The target is a bacterial protein containing a DUF732 domain, a family whose function is not established.

Target sequence: MAFLSLGFAAGDAAAQQRVTVRLQPVVYQGTNSSVISLVQSTNQLLAQCHNTGTMNVRGAQQIVRSAERLAQTLIARGLEDQDMPAVRDSVQYLWLAQYNCP

The binder is a nanobody, a single antibody domain that reaches its target mainly through three loops, CDR1, CDR2 and CDR3. Residues are numbered sequentially along each chain.

Starting binder sequence: QVQLVESGGGVVQTGDSLMLSCTVSGHISWFAVVGWFRQTPRKQREFVAAIMSTGPGAIYGNSVKGRFTVSRDNAKNMVYLRMNSLKPEDTAVYFCAVGEADFSGPFSSSGYDYWGQGTQVTVSS

Computed backbone of the complex, before any changes:
Amino acid sequence: MAFLSLGFAAGDAAAQQRVTVRLQPVVYQGTNSSVISLVQSTNQLLAQCHNTGTMNVRGAQQIVRSAERLAQTLIARGLEDQDMPAVRDSVQYLWLAQYNCP
Amino acid sequence: QVQLVESGGGVVQTGDSLMLSCTVSGHISWFAVVGWFRQTPRKQREFVAAIMSTGPGAIYGNSVKGRFTVSRDNAKNMVYLRMNSLKPEDTAVYFCAVGEADFSGPFSSSGYDYWGQGTQVTVSS
Repeated sequence: MAFLSLGFAAGDAAAQQRVTVRLQPVVYQGTNSSVISLVQSTNQLLAQCHNTGTMNVRGAQQIVRSAERLAQTLIARGLEDQDMPAVRDSVQYLWLAQYNCP
Repeated sequence: QVQLVESGGGVVQTGDSLMLSCTVSGHISWFAVVGWFRQTPRKQREFVAAIMSTGPGAIYGNSVKGRFTVSRDNAKNMVYLRMNSLKPEDTAVYFCAVGEADFSGPFSSSGYDYWGQGTQVTVSS
């Protein structure tokens, strides 16, 4: 039986088995410079996770804060259909990376 | 300010399916995480599954992967846990909880700020 084994924090049920989640870089083909910067920063952290097995937690938290501000701006301007998928994917891919980079 | 209410628990037989619901009320962030945990009287709370408020990604605990599915309906402010192929060891009080995507570990109960009161699931042999 395959188990999802992520780095459970001390005090929770013991981790069973590490399971690597397939991760892809975030893809963004648009021209919004704030989204480009967010995606580049995200992909640097995802590459670090892939290469080292560790997560830059402070960097990931900063990306989430930036993504929240950017999402609000995109919604306010009615631009969410164009750029929001990349913003969402940036946060989502980092959140899922915790399977690989406890 | 944030309240969670679980429903859908009950008594079922081994092999049955059951769907739990979690109603989330109050203000939560766009990137909040809703998690399901379960607890028996003799053990610490065990992580079951979690889903972010936005995006399709879900994560599962080892003992339930392949049998349980977490999903959400943001228009109704609902998160669901569909439990298939239930076993006696799935008997527990199931809690939903919400926290921020703060990368302190979605599997730890300490990552969640608000908790429901729980719903009992009992799986008979």

The site lies almost entirely on target helices. Val57, Ala60, Val64, Val91, Leu94 and Trp95 give it a largely nonpolar surface, Gln61, Gln92 and Gln98 add polar groups, and Glu68 and Arg88 bring opposite charges. Every structure and effect described here is a computed prediction, and no experiment has yet checked any of them.

Each design below changes the current lead, which at first is the starting binder.

### Design 1: CDR1 and CDR3

Problem: The design is S29D/F103E/S104T. In the current lead, Ser29 lightly touches target Glu68, Phe103 packs against Ala60, Val64, Leu94, Trp95 and Gln98, and Ser104 brushes Gln98. What happens when two acids and a threonine take their places?

Solution: The combination is predicted to be strongly deleterious, so the lead stays. The model finds no reliable placement for this binder, leaving no new contacts to read. A likely reason is that Glu103 puts a charge where a nonpolar surface had held an aromatic ring, though the three replacements are not separated.

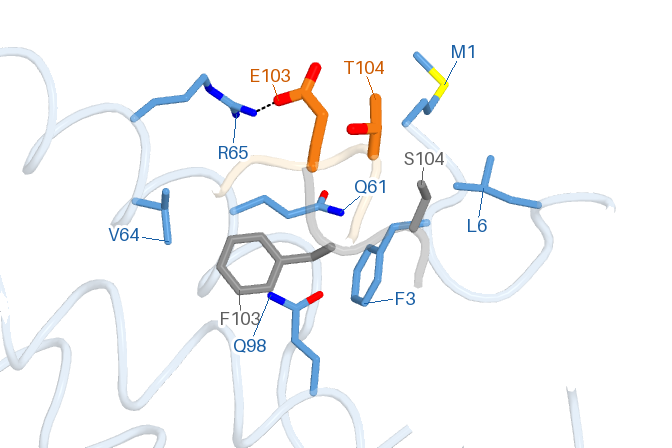
Close-up of F103E and S104T, with the old side chains gray, the new ones orange and target residues, including Gln61, Val64 and Gln98, blue. Only one of the repeated predictions is pictured each time, with dashes for its possible hydrogen bonds; a bond that most other predictions lack is treated as absent in the text.

### Design 2: the far end of CDR3

Problem: F107E is made alone. Phe107 packs on target Phe8 and Tyr99. Can the binder afford to swap this ring for an acid?

Solution: This replacement is predicted to be beneficial, and F107E becomes the current lead. Glu107 makes no steady contact with the target, and the binder shifts its pose. The residue's own contacts therefore do not explain the gain; it may come from the new pose.

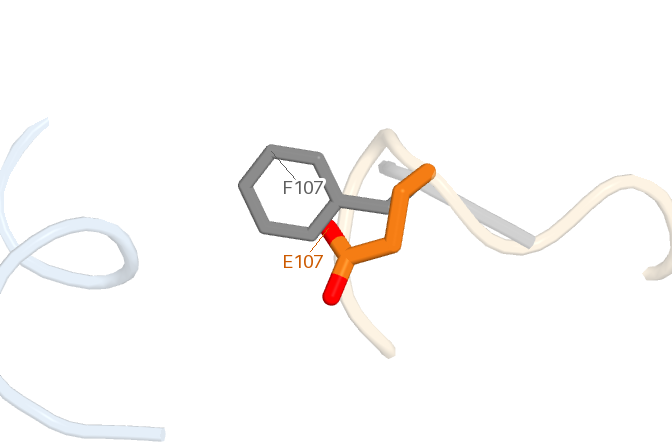
Close-up of F107E, with the old binder laid onto the new pose and no target residue close enough to be drawn.

### Design 3: CDR2 and CDR3

Problem: Consider S53A/A58S/D102S. Ser53 has no steady contact, Ala58 grazes target Leu96, and the backbone of Asp102 hydrogen-bonds to Gln61. Do three small side chains serve as well?

Solution: Together they are predicted to be deleterious, and the lead is kept. The pose shifts, and the backbone bond at 102 now goes to Gln98. Phe31 gains packing on Ala71, but Ser29 loses its hydrogen bond to Glu68 and Thr54 its packing on Arg88. Those losses may outweigh the gain; which replacement causes them is unclear.

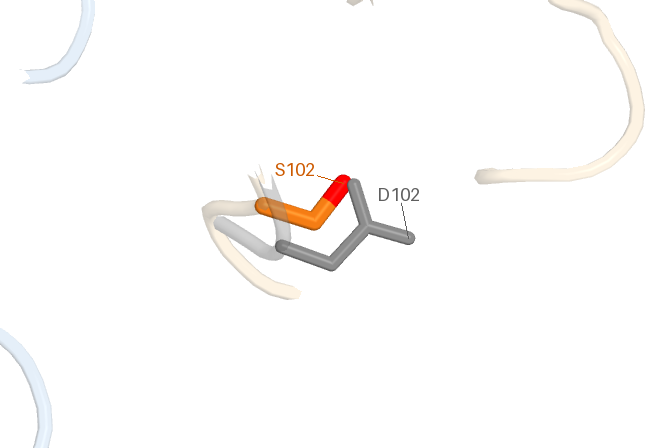
Close-up of D102S, with the old binder laid onto the new pose and no target residue close enough to be drawn.

### Design 4: all three loops

Problem: I28W/G57W/F103V adds two large rings and removes one. Ile28 has no steady contact, Gly57 skims target Gln92, Trp95 and Leu96, and Phe103 now packs on Val57, Ala60, Gln61, Val64, Leu94, Trp95 and Gln98. Is this a fair exchange?

Solution: The model predicts a strongly deleterious effect and cannot place the binder with confidence. The lead is unchanged. Valine is nonpolar like phenylalanine but much smaller, so it may fill the site poorly; the two tryptophans could equally be at fault.

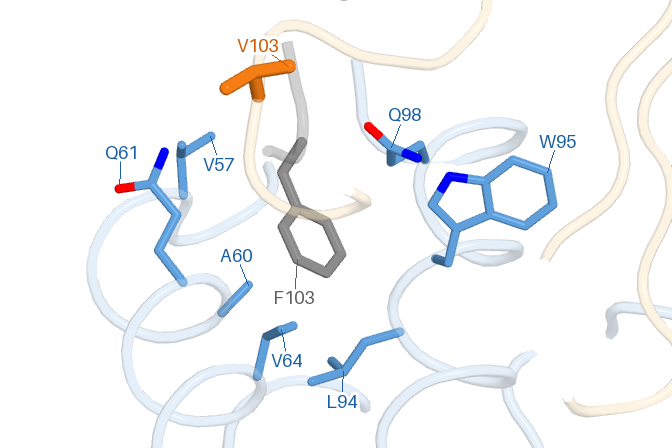
Close-up of F103V, with the variant laid onto the earlier design's pose beside target residues including Val57, Val64, Leu94 and Trp95.

### Design 5: CDR2 and CDR3

Problem: In P56G/F103S/G105L, the old Pro56 lightly touches target Gln92, Phe103 has its broad packing from Val57 to Gln98, and the backbone of Gly105 hydrogen-bonds to Gln98. How much of this survives?

Solution: The set is predicted to be deleterious, and it is not carried forward. Gly56 gains a backbone hydrogen bond to Gln92, but Ser103 only grazes Gln61, and Leu105 has light touches in place of its backbone bond. The pose also shifts, and Ser29 loses its bond to Glu68. Serine is probably too small and polar to replace the phenylalanine, though the effects are mixed together.

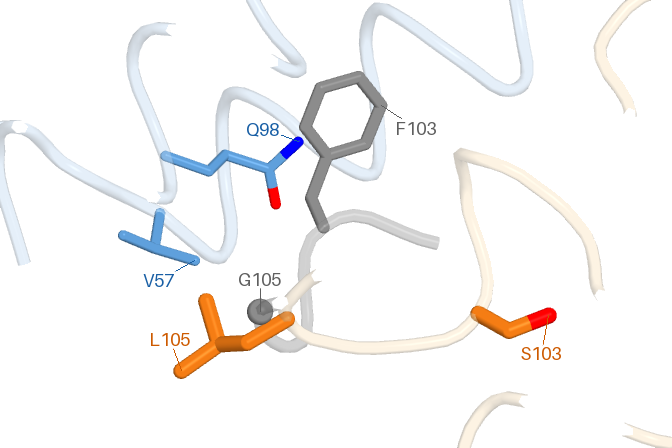
Close-up of F103S and G105L, with the old binder laid onto the new pose beside target Val57 and Gln98.

### Design 6: CDR1 and CDR2

Problem: F31P/S53Q/G55D changes a residue that packs on target Val64, Ala67, Glu68 and Val91. Ser53 has no steady contact, and Gly55 lightly meets Arg88 and Gln92. Could an acid near Arg88 make up for a lost ring?

Solution: Apparently not: the design is predicted to be strongly deleterious, and the lead stands. With no dependable pose, it is unknown whether Asp55 reaches Arg88. Losing the aromatic surface of Phe31 is a plausible cause, but not an isolated one.

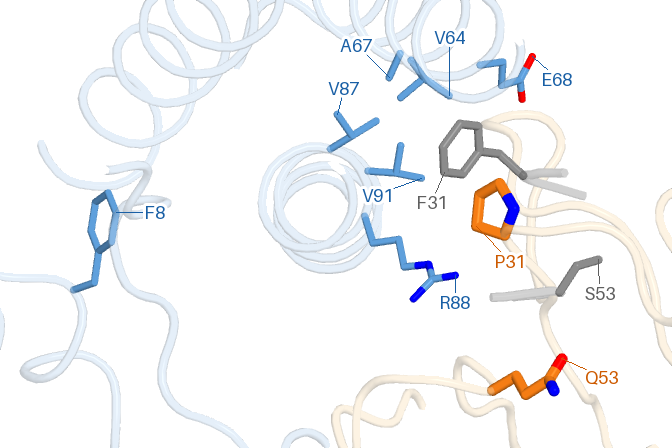
Close-up of F31P and S53Q beside target residues including Val64, Ala67, Glu68, Arg88 and Val91.

### Design 7: CDR1 and CDR3

Problem: S29L/D102N/F103E replaces Ser29, which hydrogen-bonds to target Glu68, Asp102, whose backbone bonds to Gln61, and the broadly packed Phe103. Which features does the site need?

Solution: The trio is predicted to be strongly deleterious, with no trustworthy pose, and is dropped. Leucine cannot make a side-chain hydrogen bond to Glu68, and glutamate brings charge to a nonpolar surface. Either could contribute, and the design cannot say which matters more.

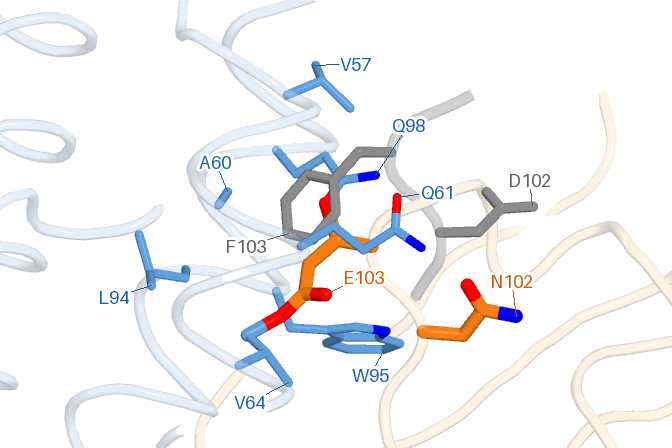
Close-up of F103E and D102N beside target residues including Val57, Gln61, Val64, Leu94 and Trp95.

### Design 8: one position in CDR2

Problem: P56L stands alone. Pro56 makes only light contact with target Gln92. Does a larger, more flexible nonpolar side chain find more to hold?

Solution: It is predicted to be deleterious, so proline remains in the lead. Leu56 touches Gln92 just as lightly as before, while the overall pose shifts. The listed contacts do not account for the loss; leucine's greater flexibility is one possible reason.

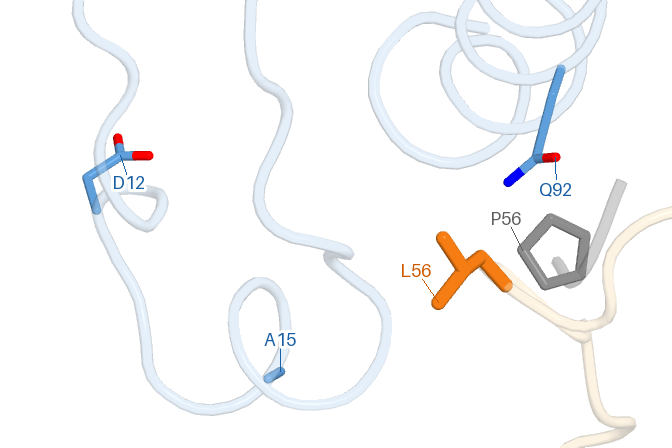
Close-up of P56L beside target Asp12, Ala15 and Gln92.

### Design 9: CDR1 and CDR3

Problem: W30T/D102E/F103I alters Trp30, which packs on target Met84 and Arg88, Asp102 with its backbone bond to Gln61, and Phe103 in its nonpolar surroundings. Can smaller side chains at 30 and 103 keep the binder in place?

Solution: The prediction is strongly deleterious, and the lead does not change. The model offers no firm pose. Two aromatic rings disappear at once, which probably costs nonpolar contact, but this design cannot divide the blame.

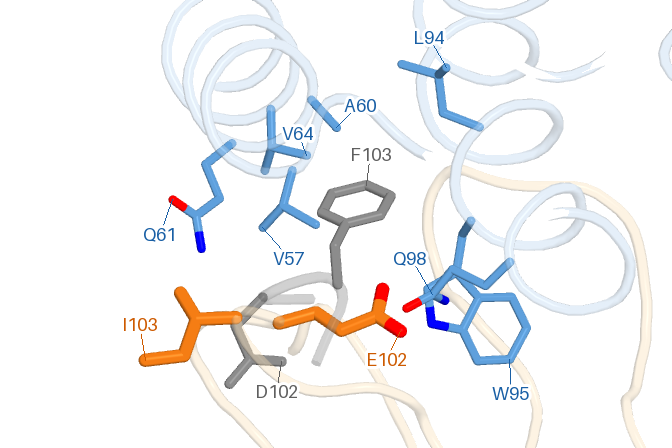
Close-up of F103I and D102E, with the variant laid onto the earlier design's pose beside target residues including Val57, Gln61, Val64 and Trp95.

### Design 10: one position in CDR3

Problem: F103I is now tested by itself. Phe103 packs on target Val57, Ala60, Gln61, Val64, Leu94, Trp95 and Gln98. Is any sizeable nonpolar side chain enough?

Solution: On its own, the replacement is predicted to be strongly deleterious, and Phe103 is retained. Again no pose can be trusted. Since isoleucine is also nonpolar, the site seems to need the phenylalanine's size or flat ring, not just its dislike of water.

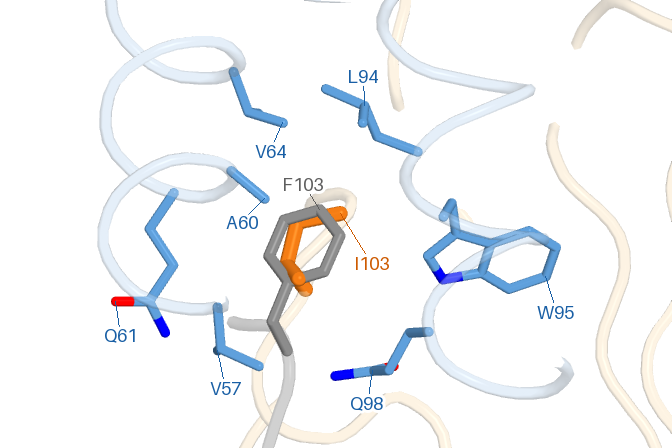
Close-up of F103I beside target residues including Val57, Ala60, Val64, Leu94 and Trp95.

### Design 11: CDR1 and CDR2

Problem: S29T/S53R/G57D starts from Ser29, hydrogen-bonded to target Glu68, Ser53, without steady contact, and Gly57, lightly touching Gln92, Trp95 and Leu96. What do a methyl group, a positive charge and a negative charge bring?

Solution: The combination is predicted to be beneficial and becomes the current lead. Thr29 keeps the bond to Glu68 and also packs on it, Asp57 packs on Leu96, and Arg53 still has no steady contact. The pose shifts, and Trp30 gains packing on Ile75. Threonine's extra methyl may help while its hydroxyl is kept, but the credit is shared.

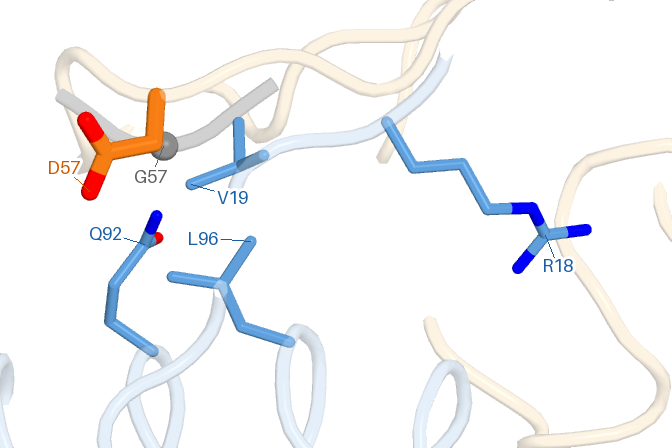
Close-up of G57D beside target Arg18, Val19, Gln92 and Leu96.

### Design 12: CDR3 in a new background

Problem: F103I returns, now in the improved lead, where Phe103 has the same wide set of target contacts from Val57 to Gln98. Does the new background make isoleucine acceptable?

Solution: No; it is still predicted to be strongly deleterious, and the lead is kept. This time the contacts can be read: Ile103 packs only on Val57. Met52 gains Gln92, but the hydrogen bonds to Glu68 from Thr29 and from the backbones of Trp30 and Phe31 vanish. The smaller side chain probably cannot cover the same surface.

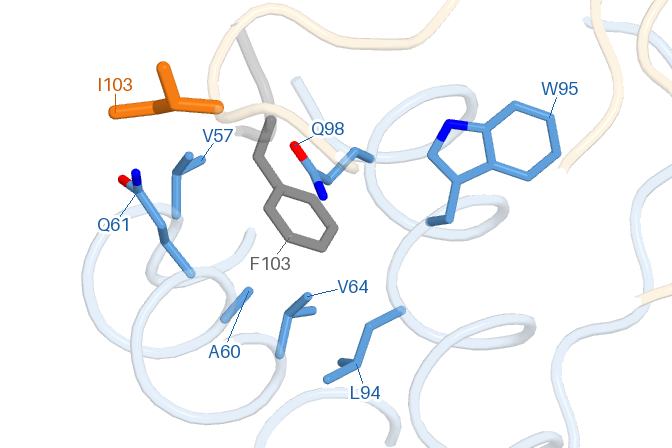
Close-up of F103I beside target residues including Val57, Ala60, Val64, Leu94 and Trp95.

### Design 13: CDR1 and CDR3

Problem: In T29V/A101G/S104T, Thr29 hydrogen-bonds to and packs on target Glu68, Ala101 lightly touches Val64 and Trp95, and Ser104 grazes Gln98. Valine nearly matches threonine in shape. Is shape enough?

Solution: The set is predicted to be strongly deleterious and goes no further. Val29 merely grazes Glu68, Gly101 has no steady contact, and Thr104 matches the old serine. Trp30 and Met52 gain some packing, yet Phe31 loses its backbone bond to Glu68. The missing hydroxyl at 29 is a likely factor, not a proven one.

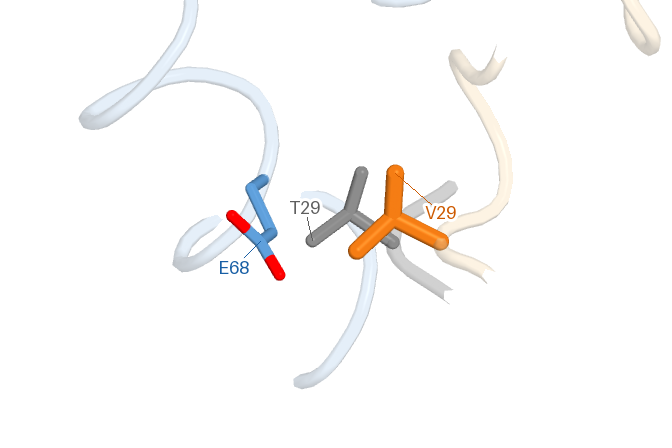
Close-up of T29V beside target Glu68.

### Design 14: one position in CDR2

Problem: M52L exchanges one nonpolar side chain for another. Met52 packs on target Val91 and Trp95. Can so mild a change matter?

Solution: It is predicted to be beneficial, and Leu52 enters the current lead. The new side chain keeps both contacts and adds Gln92. Nearby, Pro56 now packs on Gln92 and the backbone of Asp57 hydrogen-bonds to it. Leucine's more compact shape may suit this nonpolar patch better.

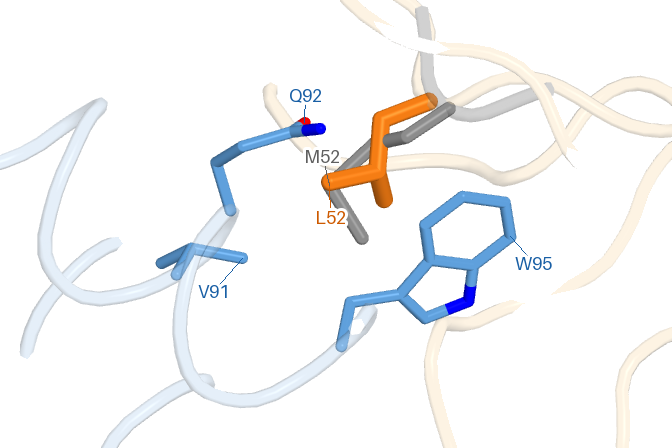
Close-up of M52L beside target Val91, Gln92 and Trp95.

### Design 15: the same CDR2 position

Problem: L52Y puts an aromatic ring where Leu52 packs on target Val91, Gln92 and Trp95. Would a ring do more beside a tryptophan?

Solution: The replacement is predicted to be strongly deleterious, so leucine stays. The model gives no secure pose. Tyrosine is bulkier and carries a polar hydroxyl, and either property may be unwelcome here.

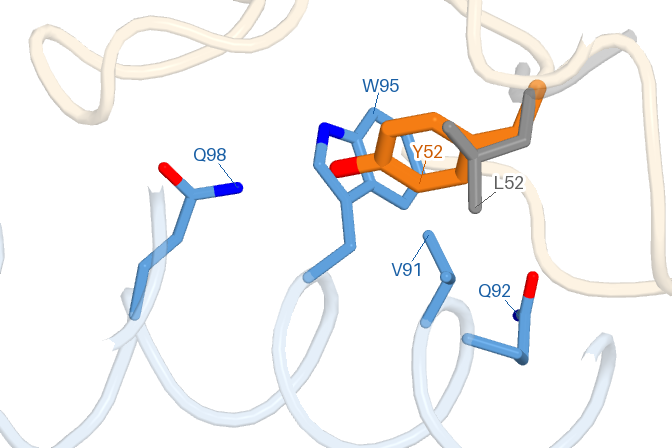
Close-up of L52Y, with the variant laid onto the earlier design's pose beside target Val91, Gln92, Trp95 and Gln98.

### Design 16: the middle of CDR1

Problem: A32L enlarges Ala32, which only lightly touches target Glu68. Is there room to grow?

Solution: The answer is a strongly deleterious prediction, and Ala32 is kept. No confident placement emerges. The likely trouble is size, or more nonpolar surface beside a charged residue.

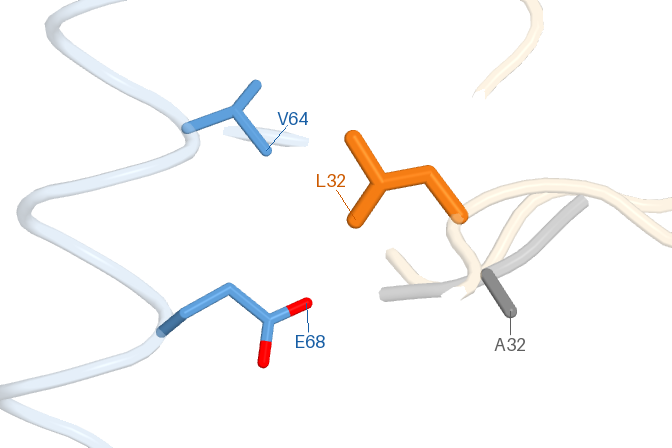
Close-up of A32L, with the variant laid onto the earlier design's pose beside target Val64 and Glu68.

### Design 17: CDR1 and CDR3

Problem: W30F/A101P/P106V begins with Trp30, which packs on target Ala71, Ile75 and Met84 and has a backbone hydrogen bond to Glu68. Ala101 lightly touches Val64 and Trp95, and Pro106 packs on Trp95. Do these contacts survive?

Solution: They largely do, and the set is predicted to be beneficial, becoming the new lead. Phe30 repeats every listed contact of the tryptophan, Val106 still packs on Trp95, and Pro101 now packs on Val64. Proline's larger nonpolar surface may help there, but the three effects are not separated.

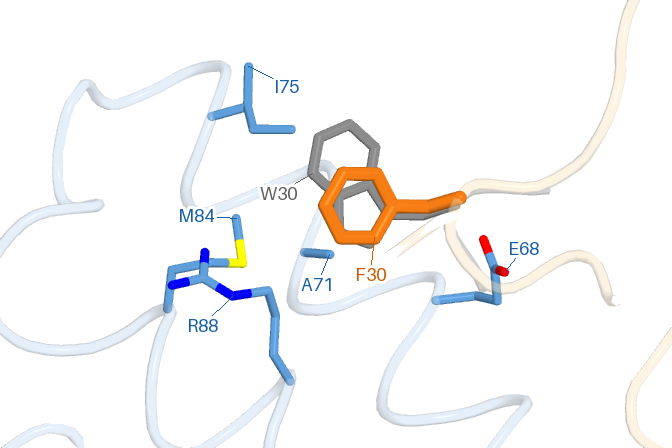
Close-up of W30F beside target Glu68, Ala71, Ile75, Met84 and Arg88.

### The overall best

Design 17 is the best of the series, and is predicted to be far better than the starting binder. It carries S29T/W30F/M52L/S53R/G57D/A101P/P106V/F107E.

Final binder sequence: QVQLVESGGGVVQTGDSLMLSCTVSGHITFFAVVGWFRQTPRKQREFVAAILRTGPDAIYGNSVKGRFTVSRDNAKNMVYLRMNSLKPEDTAVYFCAVGEPDFSGVESSSGYDYWGQGTQVTVSS

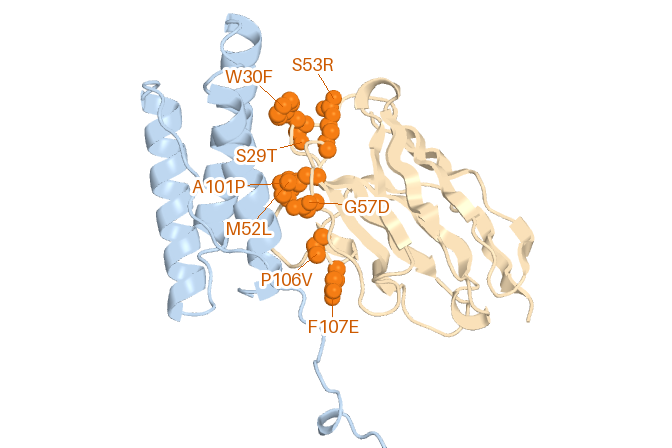
The whole final complex, with the target pale blue, the binder pale orange and the side chains that differ from the start shown as orange spheres.

### What this target wants from a binder

The predictions most clearly favor phenylalanine at binder position 103, packed among target Val57, Ala60, Val64, Leu94 and Trp95. Isoleucine fails there alone in two backgrounds, and every design with valine, serine or glutamate there also does worse, though always in company.

At 52, a compact nonpolar side chain is favored against Val91 and Trp95: leucine beats methionine, and tyrosine does badly. Position 32 should stay small, and proline is preferred to leucine at 56.

Around Glu68, the predictions favor a hydroxyl side chain at 29 and aromatic rings at 30 and 31. Aspartate, leucine and valine at 29, threonine at 30 and proline at 31 appear only in losing combinations, so this advice is less certain. The same caution covers Asp102, whose backbone bonds to Gln61, and the gains shared by Asp57, Pro101 and Val106.

Finally, more contact is not always better. Giving up the Phe107 ring for glutamate is predicted to help, although its contacts do not show why. The safest course is to protect the nonpolar core around Phe103, keep the polar link to Glu68, and avoid bulk at 32 and 52.